User: My target is a DUF2059 domain-containing protein from Pseudomonadota. Where does my nanobody meet it?

Target: MLATCTTVALAWAGHAVAAETPMVTGEQWTKSSEDVKKAYLIGMVNLMQVEVAYGGNNPPSDAQSFLPRLAKGLQGQTLDSVREGLNRWYGANPGRLQRPVLETIWFEMAVPGLKK

Starting nanobody: QVQLQESGGGLVQAGGSLRLSCAASERPISFYDMGWYRQAPGKEREFVATIYTSGNTEYADSVKGRFTISRDNAKNTVYLQMNSLKPEDTAVYYCAAEDLRGTDDGRYWGQGTQVTVSS

Predicted structure:
């Protein structure tokens, strides 16, 4: 008799988290404590670190992978400089609080770093 | 990648109205945060409005209350309704699409449409 638990476990692993978690926006960012902001960025950085290490000598091309490009664009940034940069950007742009934090990091911090 | 073409620009008197359209092809606009930017002669390109994939909208302070961004996913088109136009709204208006999943920096531009507001 085949185990139905295996099929259900694979279905849950494949669908739920990616489909249902909303993007964190500037609204949520600006209302969060600095410790919560730091924890968010540590999660992002740890994922980048895993992806870069996994790529080894054969990384995915920039056209195929967001995370290696994000890591390259943020070279020379620290957790604190990214956190402070986001605080400054949303503080200077109070009409843009619906912008997802990852979009703000990418377009305002990482892309400029890729052009160096 | 997505291709964008603006239309609906022209000459209008101050206090008048105009509606810009941005027709997209190659990709559905539902994948993108869609926006409008403008560039006046001798000035830097500036943010005007955006509509996020969530449906939320944001506007530059200078146009808030006068301009409305909207989209029609079935027509693959984004609109900018511009009311109570002022001479300082004179610029080339550019449609933009932004997506982190893009192959480059993830921002794509149309060719622009001229809006001229006479006093």
């Amino acid at each position: 008799m085949l185990a139905t638990c295996t099929t259900v476990a694979l279905a849950w692993a494949g669908h739920a988290v990616a489909a249902e978690t909303p993007m964190v926006t500037g609204e949520q960012w600006t209302k969060s404590s600095e410790d919560v902001k730091k924890a968010y960025l540590i999660g992002m950085v740890n994922l980048m670190q895993v992806e870069v290490a996994y790529g080894g000598n054969n990384p995915p091309s920039d056209a195929q992978s967001f995370l290696p490009r994000l890591a390259k664009g943020l070279q020379g940034q620290t957790l604190d400089s990214v956190r402070e940069g986001l605080n400054r950007w949303y503080g200077a742009n109070p009409g843009r609080l619906q912008r997802p934090v990852l979009e703000t990091i990418w377009f305002e911090m990482a892309v400029p770093g890729l052009k160096k | 990648q997505v291709q964008l073409q603006e239309s609906g620009g022209g000459l209008v008197q101050a206090g008048g109205s105009l509606r810009l359209s941005c027709a997209a092809s190659e990709r559905p606009i539902s994948f993108y945060d869609m926006g409008w930017y403008r560039q006046a002669p001798g000035k830097e390109r500036e943010f005007v409005a955006t509509i996020y994939t969530s449906g939320n909208t944001e506007y530059a302070d200078s146009v808030k209350g006068r301009f409305t961004i909207s989209r029609d996913n079935a027509k693959n088109t984004v609109y900018l309704q511009m009311n109570s136009l002022k001479p300082e709204d004179t610029a080339v208006y550019y449609c933009a699409a932004e997506d982190l999943r893009g192959t480059d920096d993830g921002r794509y531009w149309g060719q622009g449409t001229q809006v001229t507001v006479s006093s």

Reply: The site combines target helix residues, including F66, R69, E103, W106 and F107, with loops such as G95 to P100. All structures and binding effects here are model predictions, so experiments might disagree. Numbering is sequential along each chain, without an antibody scheme.

User: The starting design is our reference. Its CDR2 residue N56 grazes target Q98. How does N56S alter recognition?

Reply: Predicted recognition worsens greatly, and no reliable pose emerges. So faint a contact does not explain the loss.

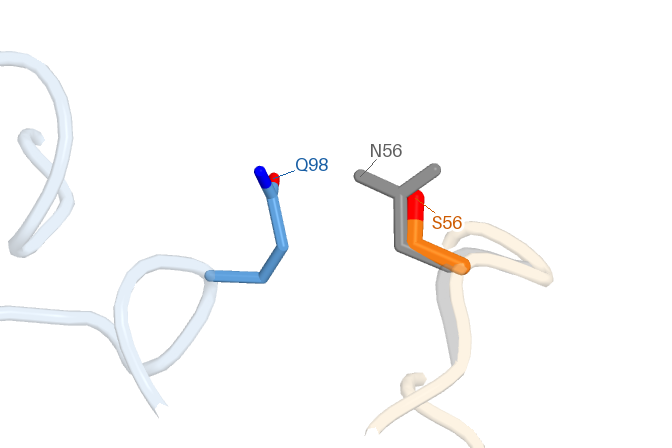
N56S overlaid on the earlier pose near target Q98, with the old side chain gray, the new orange and target residues blue. These views use one predicted model apiece and draw its polar contacts as dashes; only those that persist from model to model count as bonds in the text.

User: Binder E58 salt-bridges target R96 and hydrogen-bonds the L97 and Q98 backbone. In CDR3, L100 rests on target F66, E103, W106 and F107, while binder R101 has no steady partner. True or false: E58D, L100P and R101Y together would outperform the reference.

Reply: True, in the predictions, so this becomes the reference. D58 loses the salt bridge but bonds to the target's Q98 and R99 backbone. Binder P100 meets target E103, Y101 brushes target F66, and binder D105 pairs with target R69, though CDR3 loses backbone bonds. The shorter acid may suit the target loop, but no mutation is isolated.

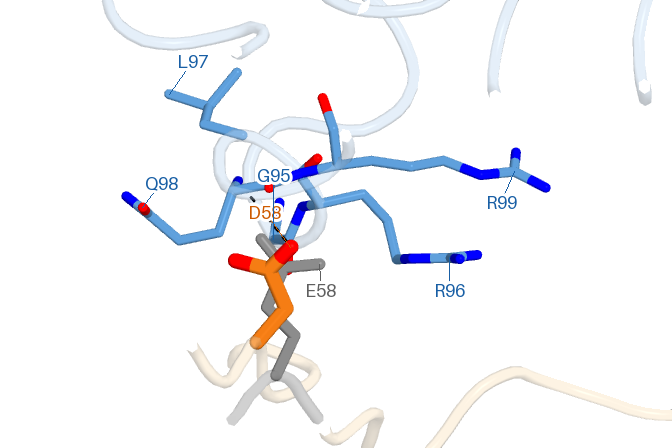
E58D beside target G95 to R99.

User: Binder D33 sits near like-charged target E103, which binder P100 also touches, and Y101 skims target F66. Evaluate D33Y, P100Y and Y101L: better binder, worse or equivalent?

Reply: A far worse predicted binder, with no dependable pose. The new tyrosines may crowd target E103.

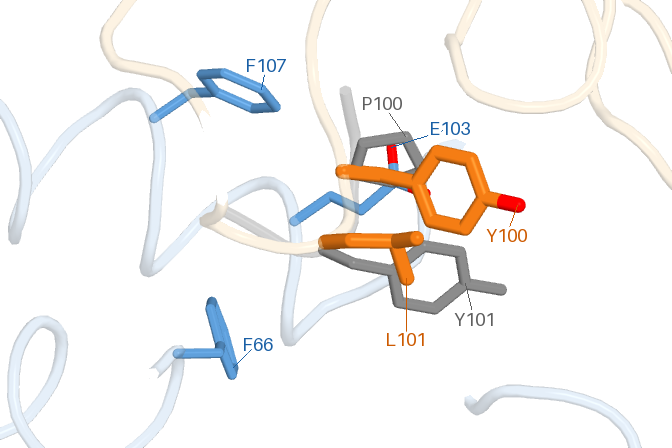
P100Y and Y101L overlaid on the earlier pose, near target F66, E103 and F107.

User: Binder Y52 lies against target Q98 to P100, binder P100 meets target E103, and D104 grazes target R69 and W106. Do Y52W, P100M and D104Q give better affinity than the reference?

Reply: No, much poorer predicted affinity, and placement is uncertain. Tryptophan may be too bulky, or losing proline may loosen CDR3.

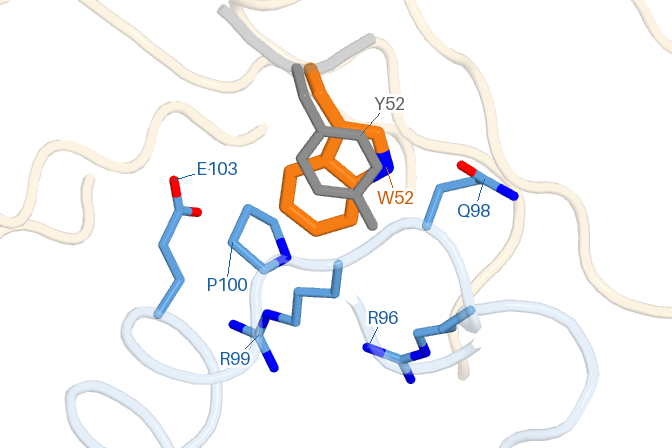
Y52W among target R96, Q98, R99 and P100.

User: Binder E98 salt-bridges target R99 and touches F107. Binder R107 also lies near R99, and D104 brushes target R69 and W106. I need something at least as good as the reference. Do E98R, D104Y and R107L clear that bar?

Reply: No, the prediction falls far short, without a settled pose. Reversing the charge at 98 plausibly turns attraction to target R99 into repulsion.

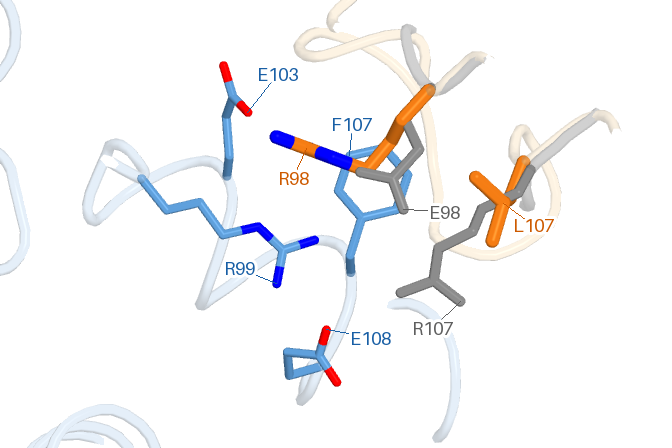
E98R and R107L overlaid on the earlier pose, near target R99, E103, F107 and E108.

User: Binder I29 and T53 lack steady contacts, and D33 neighbours target E103. How do I29V, D33S and T53F alter recognition?

Reply: Predicted recognition improves, making this the reference. The pose shifts: S33 hydrogen-bonds target E103, F53 covers target M23, P100 and E103, and binder Y37 bonds to target R96. Binder D105 loses its bridge to target R69. Relieved repulsion and added aromatic packing may both help.

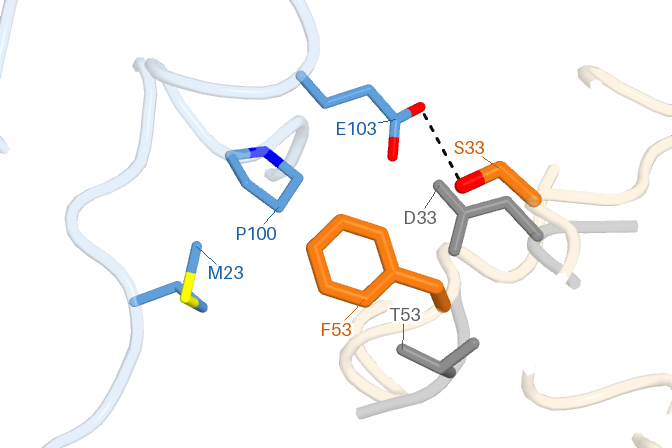
T53F and D33S with target M23, P100 and E103.

User: Binder F53 covers that patch, N56 skims target T25 and Q98, and T103 has no steady partner. True or false: F53S, N56S and T103E would outperform the reference.

Reply: False, this step is predicted to underperform. S53 and the new glutamate hold no contact, and S56 only grazes target Q98. Losing the ring probably outweighs new CDR3 packing against target F66.

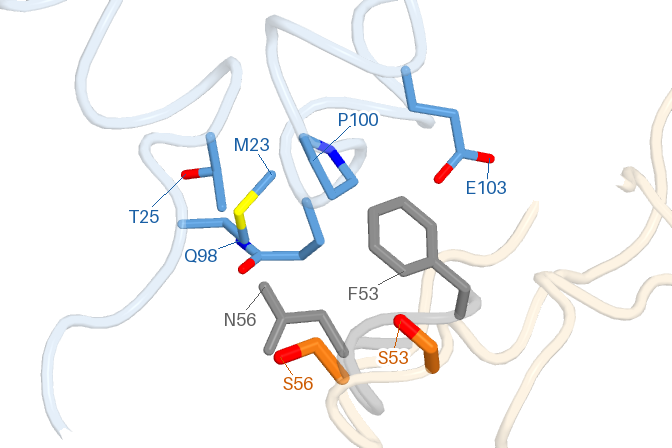
F53S and N56S near target M23, T25, Q98, P100 and E103.

User: Binder Y101 bonds to target Q64's backbone, G106 brushes target F107, and R107 salt-bridges target E108. Evaluate Y101V, G106M and R107M: better, worse or equivalent?

Reply: A much worse binder, as modelled. V101 just reaches target R69, and neither methionine finds a partner. The lost polar contacts may be responsible.

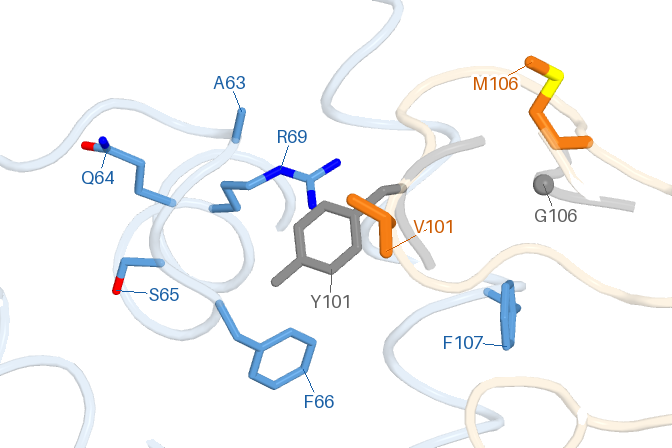
Y101V and G106M near target A63 to F66, R69 and F107.

User: Binder F53 covers target M23, P100 and E103; binder P100 rests on target W106 and F107; Y101 holds target Q64. Do F53I, P100L and Y101S improve affinity?

Reply: No, computed affinity is far poorer. L100 nestles against target F66, E103, W106 and F107, but I53 only skims E103 and S101 disengages. Leucine's packing apparently cannot make up for the missing rings.

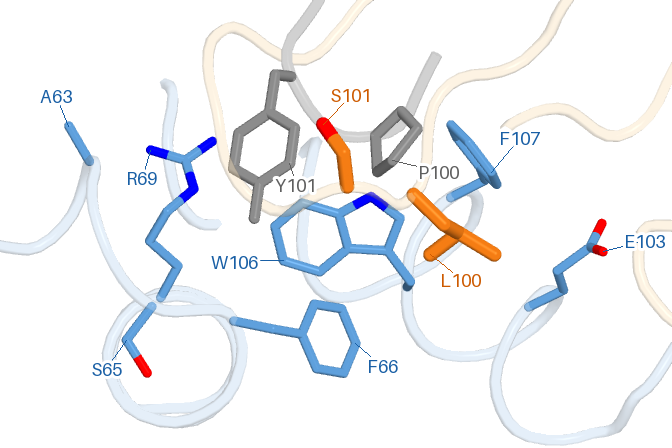
P100L and Y101S with target F66, E103, W106 and F107.

User: Binder Y52 hydrogen-bonds target R96 and lines Q98 to P100. Binder N56 grazes target T25 and Q98, and D104's backbone bonds to target K115. Do Y52Q, N56F and D104K at least match the reference?

Reply: No, they are expected to fall far short, with no trustworthy pose. Glutamine may be a poor substitute for tyrosine's broad face.

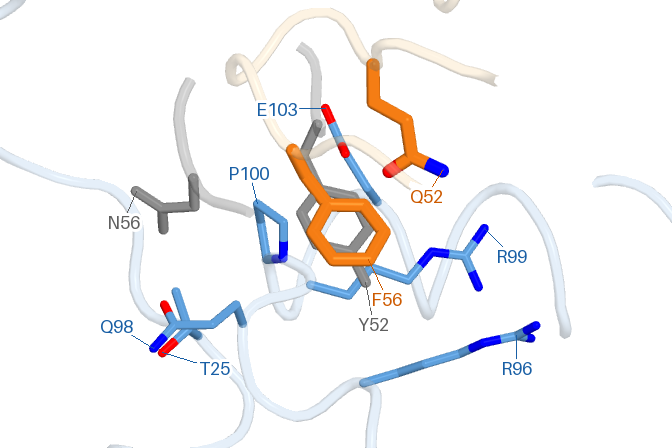
Y52Q and N56F near target T25, R96 and Q98 to P100.

User: Binder F53 sits on target M23, P100 and E103, with S54 at that patch's edge and N56 brushing target T25 and Q98. How do F53H, S54F and N56T alter recognition?

Reply: Modelled recognition worsens sharply. F54 reaches target M23 and T56 bonds to target Q98's backbone, but H53 disengages and binder Y37 releases target R96. A neighbouring ring seemingly cannot replace F53.

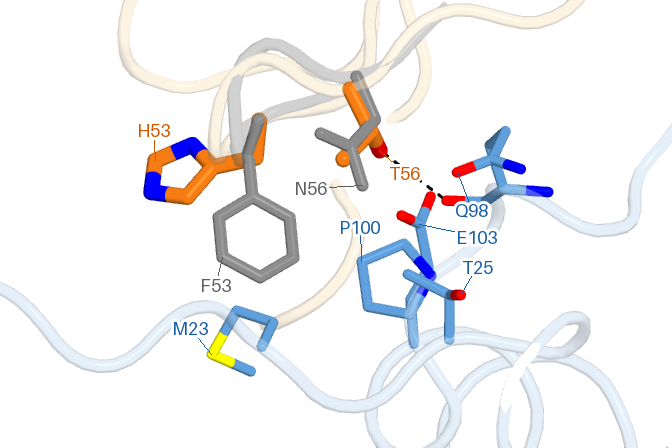
F53H and N56T near target M23, T25, Q98, P100 and E103.

User: Binder T50 grazes target R96, while F53 covers the target's M23 patch and S54 skims it. True or false: T50Q, F53H and S54Y would outperform the reference.

Reply: False, they are predicted to underperform. Q50 hydrogen-bonds target R96 and H53 target E103, while Y54 lacks a partner and binder Y52 loses its R96 bond. The new polar contacts may not repay the lost packing.

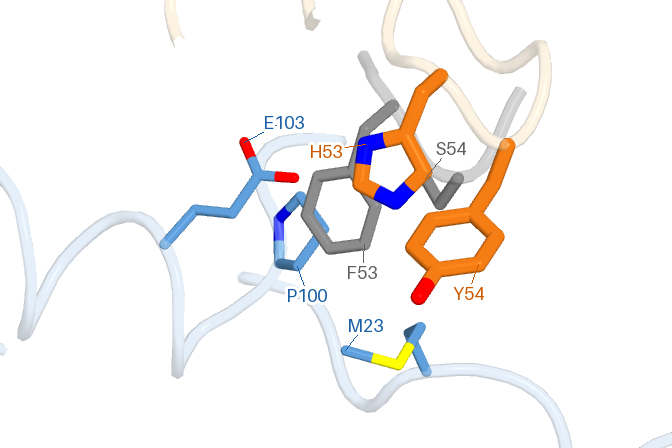
F53H and S54Y beside target M23, P100 and E103.

User: Binder R27 brushes target Q64, Y101 holds it, and D105 skims target F107, V111 and K115. Evaluate R27T, Y101S and D105Y: better, worse or equivalent?

Reply: A worse predicted binder. Y105 settles against target V111 and L114, but T27 loses contact and S101 only grazes target R69. Releasing Q64 may cost more than the new packing returns.

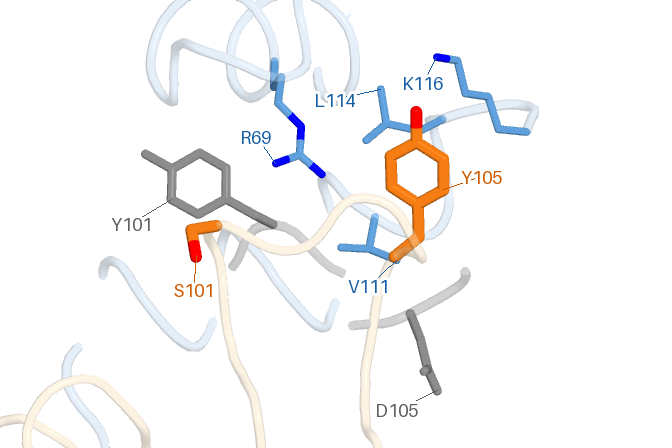
D105Y and Y101S near target R69, V111, L114 and K116, with the old binder overlaid on the new pose.

User: Binder Y52 and D58 grip the target's G95 to P100 loop, and Y101 holds target Q64. Do Y52Q, D58E and Y101R give better affinity?

Reply: No, predicted affinity is much poorer, and the pose is unresolved. Disturbing both loop contacts together probably removes too much support.

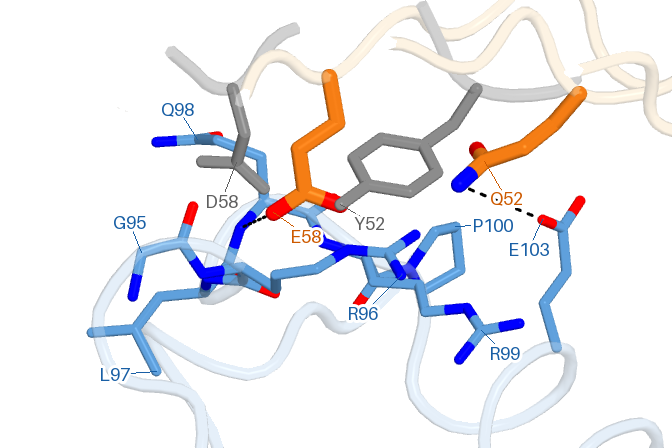
D58E and Y52Q along target G95 to P100.

User: Binder Y52 and F53 both touch target P100, and E98 pairs with target R99. Do Y52N, F53Y and E98P clear the reference's bar?

Reply: No, the prediction falls far below it, without a credible pose. Losing the Y52 ring or the salt bridge could explain that; F53Y cannot be judged separately.

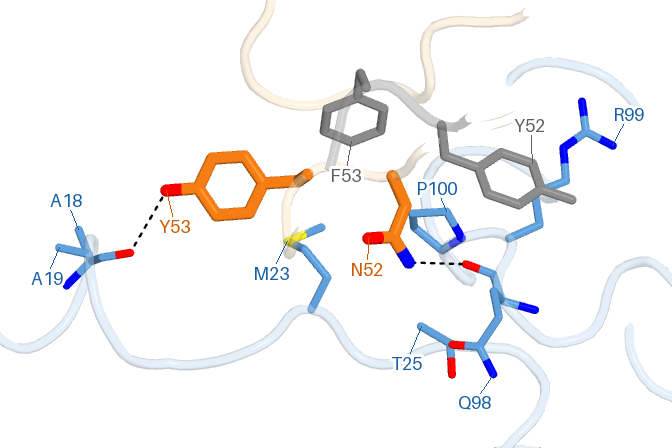
Y52N and F53Y near target M23, T25 and Q98 to P100.

User: Binder Y32, in CDR1, has no steady target contact. How does Y32I alter recognition?

Reply: Predicted recognition improves, and this becomes the reference. I32 has no partner either, but binder Y101 gains target F66, D105 salt-bridges target K115, and R107 meets target F107. The effect looks indirect, perhaps through how CDR3 settles.

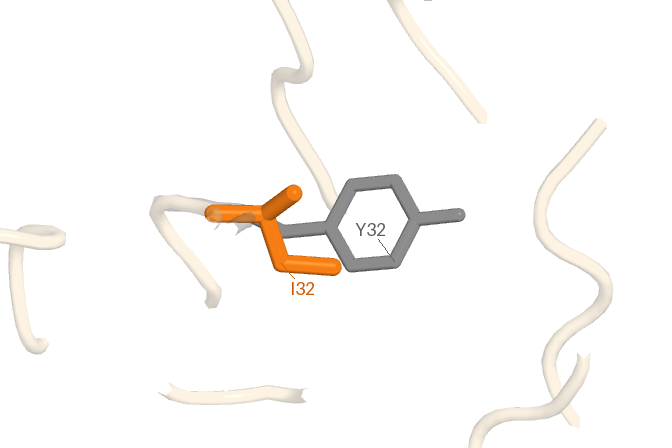
Y32I, with no target residue close enough to draw.

User: Binder I32 makes no steady contact, F53 covers target M23, P100 and E103, and Y101 lines target D62 to F66. True or false: I32Y, F53T and Y101R would outperform the reference.

Reply: False, they are predicted to underperform badly. Y32 and T53 lack partners, and R101 merely brushes target F66. Reduced aromatic packing likely compounds the reversal at 32.

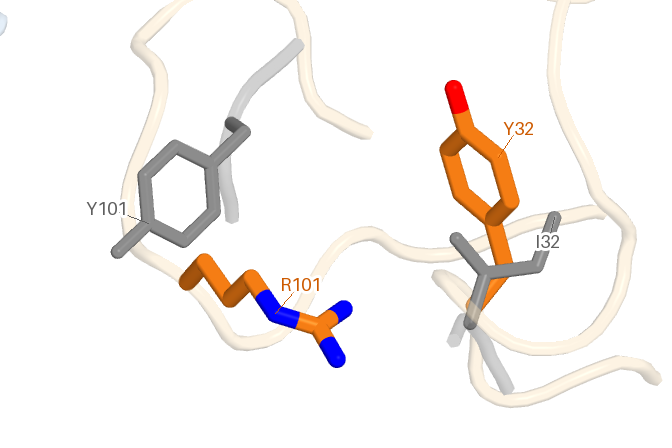
Y101R and I32Y, with the old binder overlaid on the new pose and no target residue close enough to draw.

User: Binder F53 covers the same patch, D58 bonds to the target's Q98 and R99 backbone, and D104 grazes target R69. Evaluate F53L, D58T and D104Q: better, worse or equivalent?

Reply: A far worse predicted binder, with no reliable placement. Threonine may fail to reproduce aspartate's backbone bonds, though the other mutations could contribute.

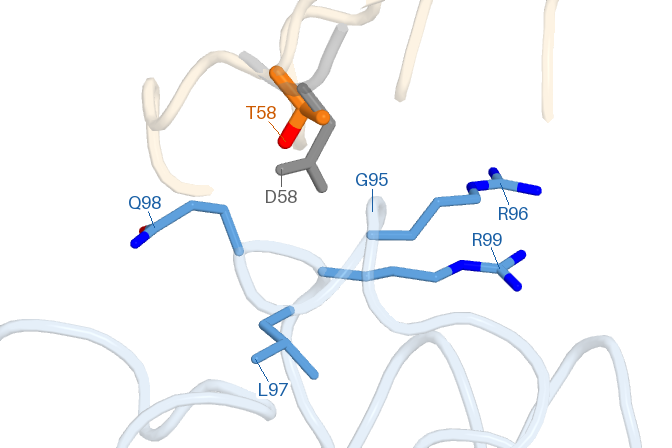
D58T beside target G95 to R99.

User: Which design is best overall?

Reply: The one carrying I29V, Y32I, D33S, T53F, E58D, L100P and R101Y. It is predicted to bind far better than the start, with a confidently modelled interface.

Final nanobody: QVQLQESGGGLVQAGGSLRLSCAASERPVSFISMGWYRQAPGKEREFVATIYFSGNTDYADSVKGRFTISRDNAKNTVYLQMNSLKPEDTAVYYCAAEDPYGTDDGRYWGQGTQVTVSS

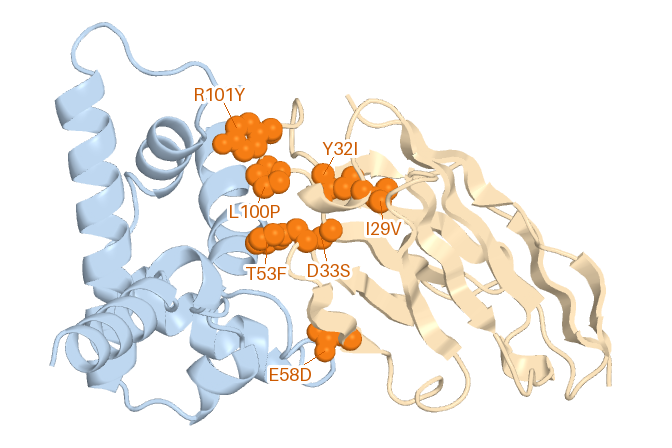
The final complex, with the target pale blue, the binder pale orange and side chains that differ from the start as orange spheres.

User: What does this target want from a binder?

Reply: The predictions favor aromatic rings against its loops: Y52 on target Q98 to P100, F53 on target M23 and P100, and Y101 along target D62 to F66. Binder D58 supplies a short acid for backbone hydrogen bonds, framework Y37 and F47 meet target R96, and binder P100 rests on target W106 and F107.

They also favor small, neutral S33 beside target E103, isoleucine at binder position 32, and complementary charges: binder E98, D105 and R107 opposite target R99, K115 and E108, respectively.

Avoid replacing binder Y52, F53 or Y101, removing the E98 charge, or introducing N56S. Every step doing so fares worse in the predictions, although only N56S is isolated from other mutations.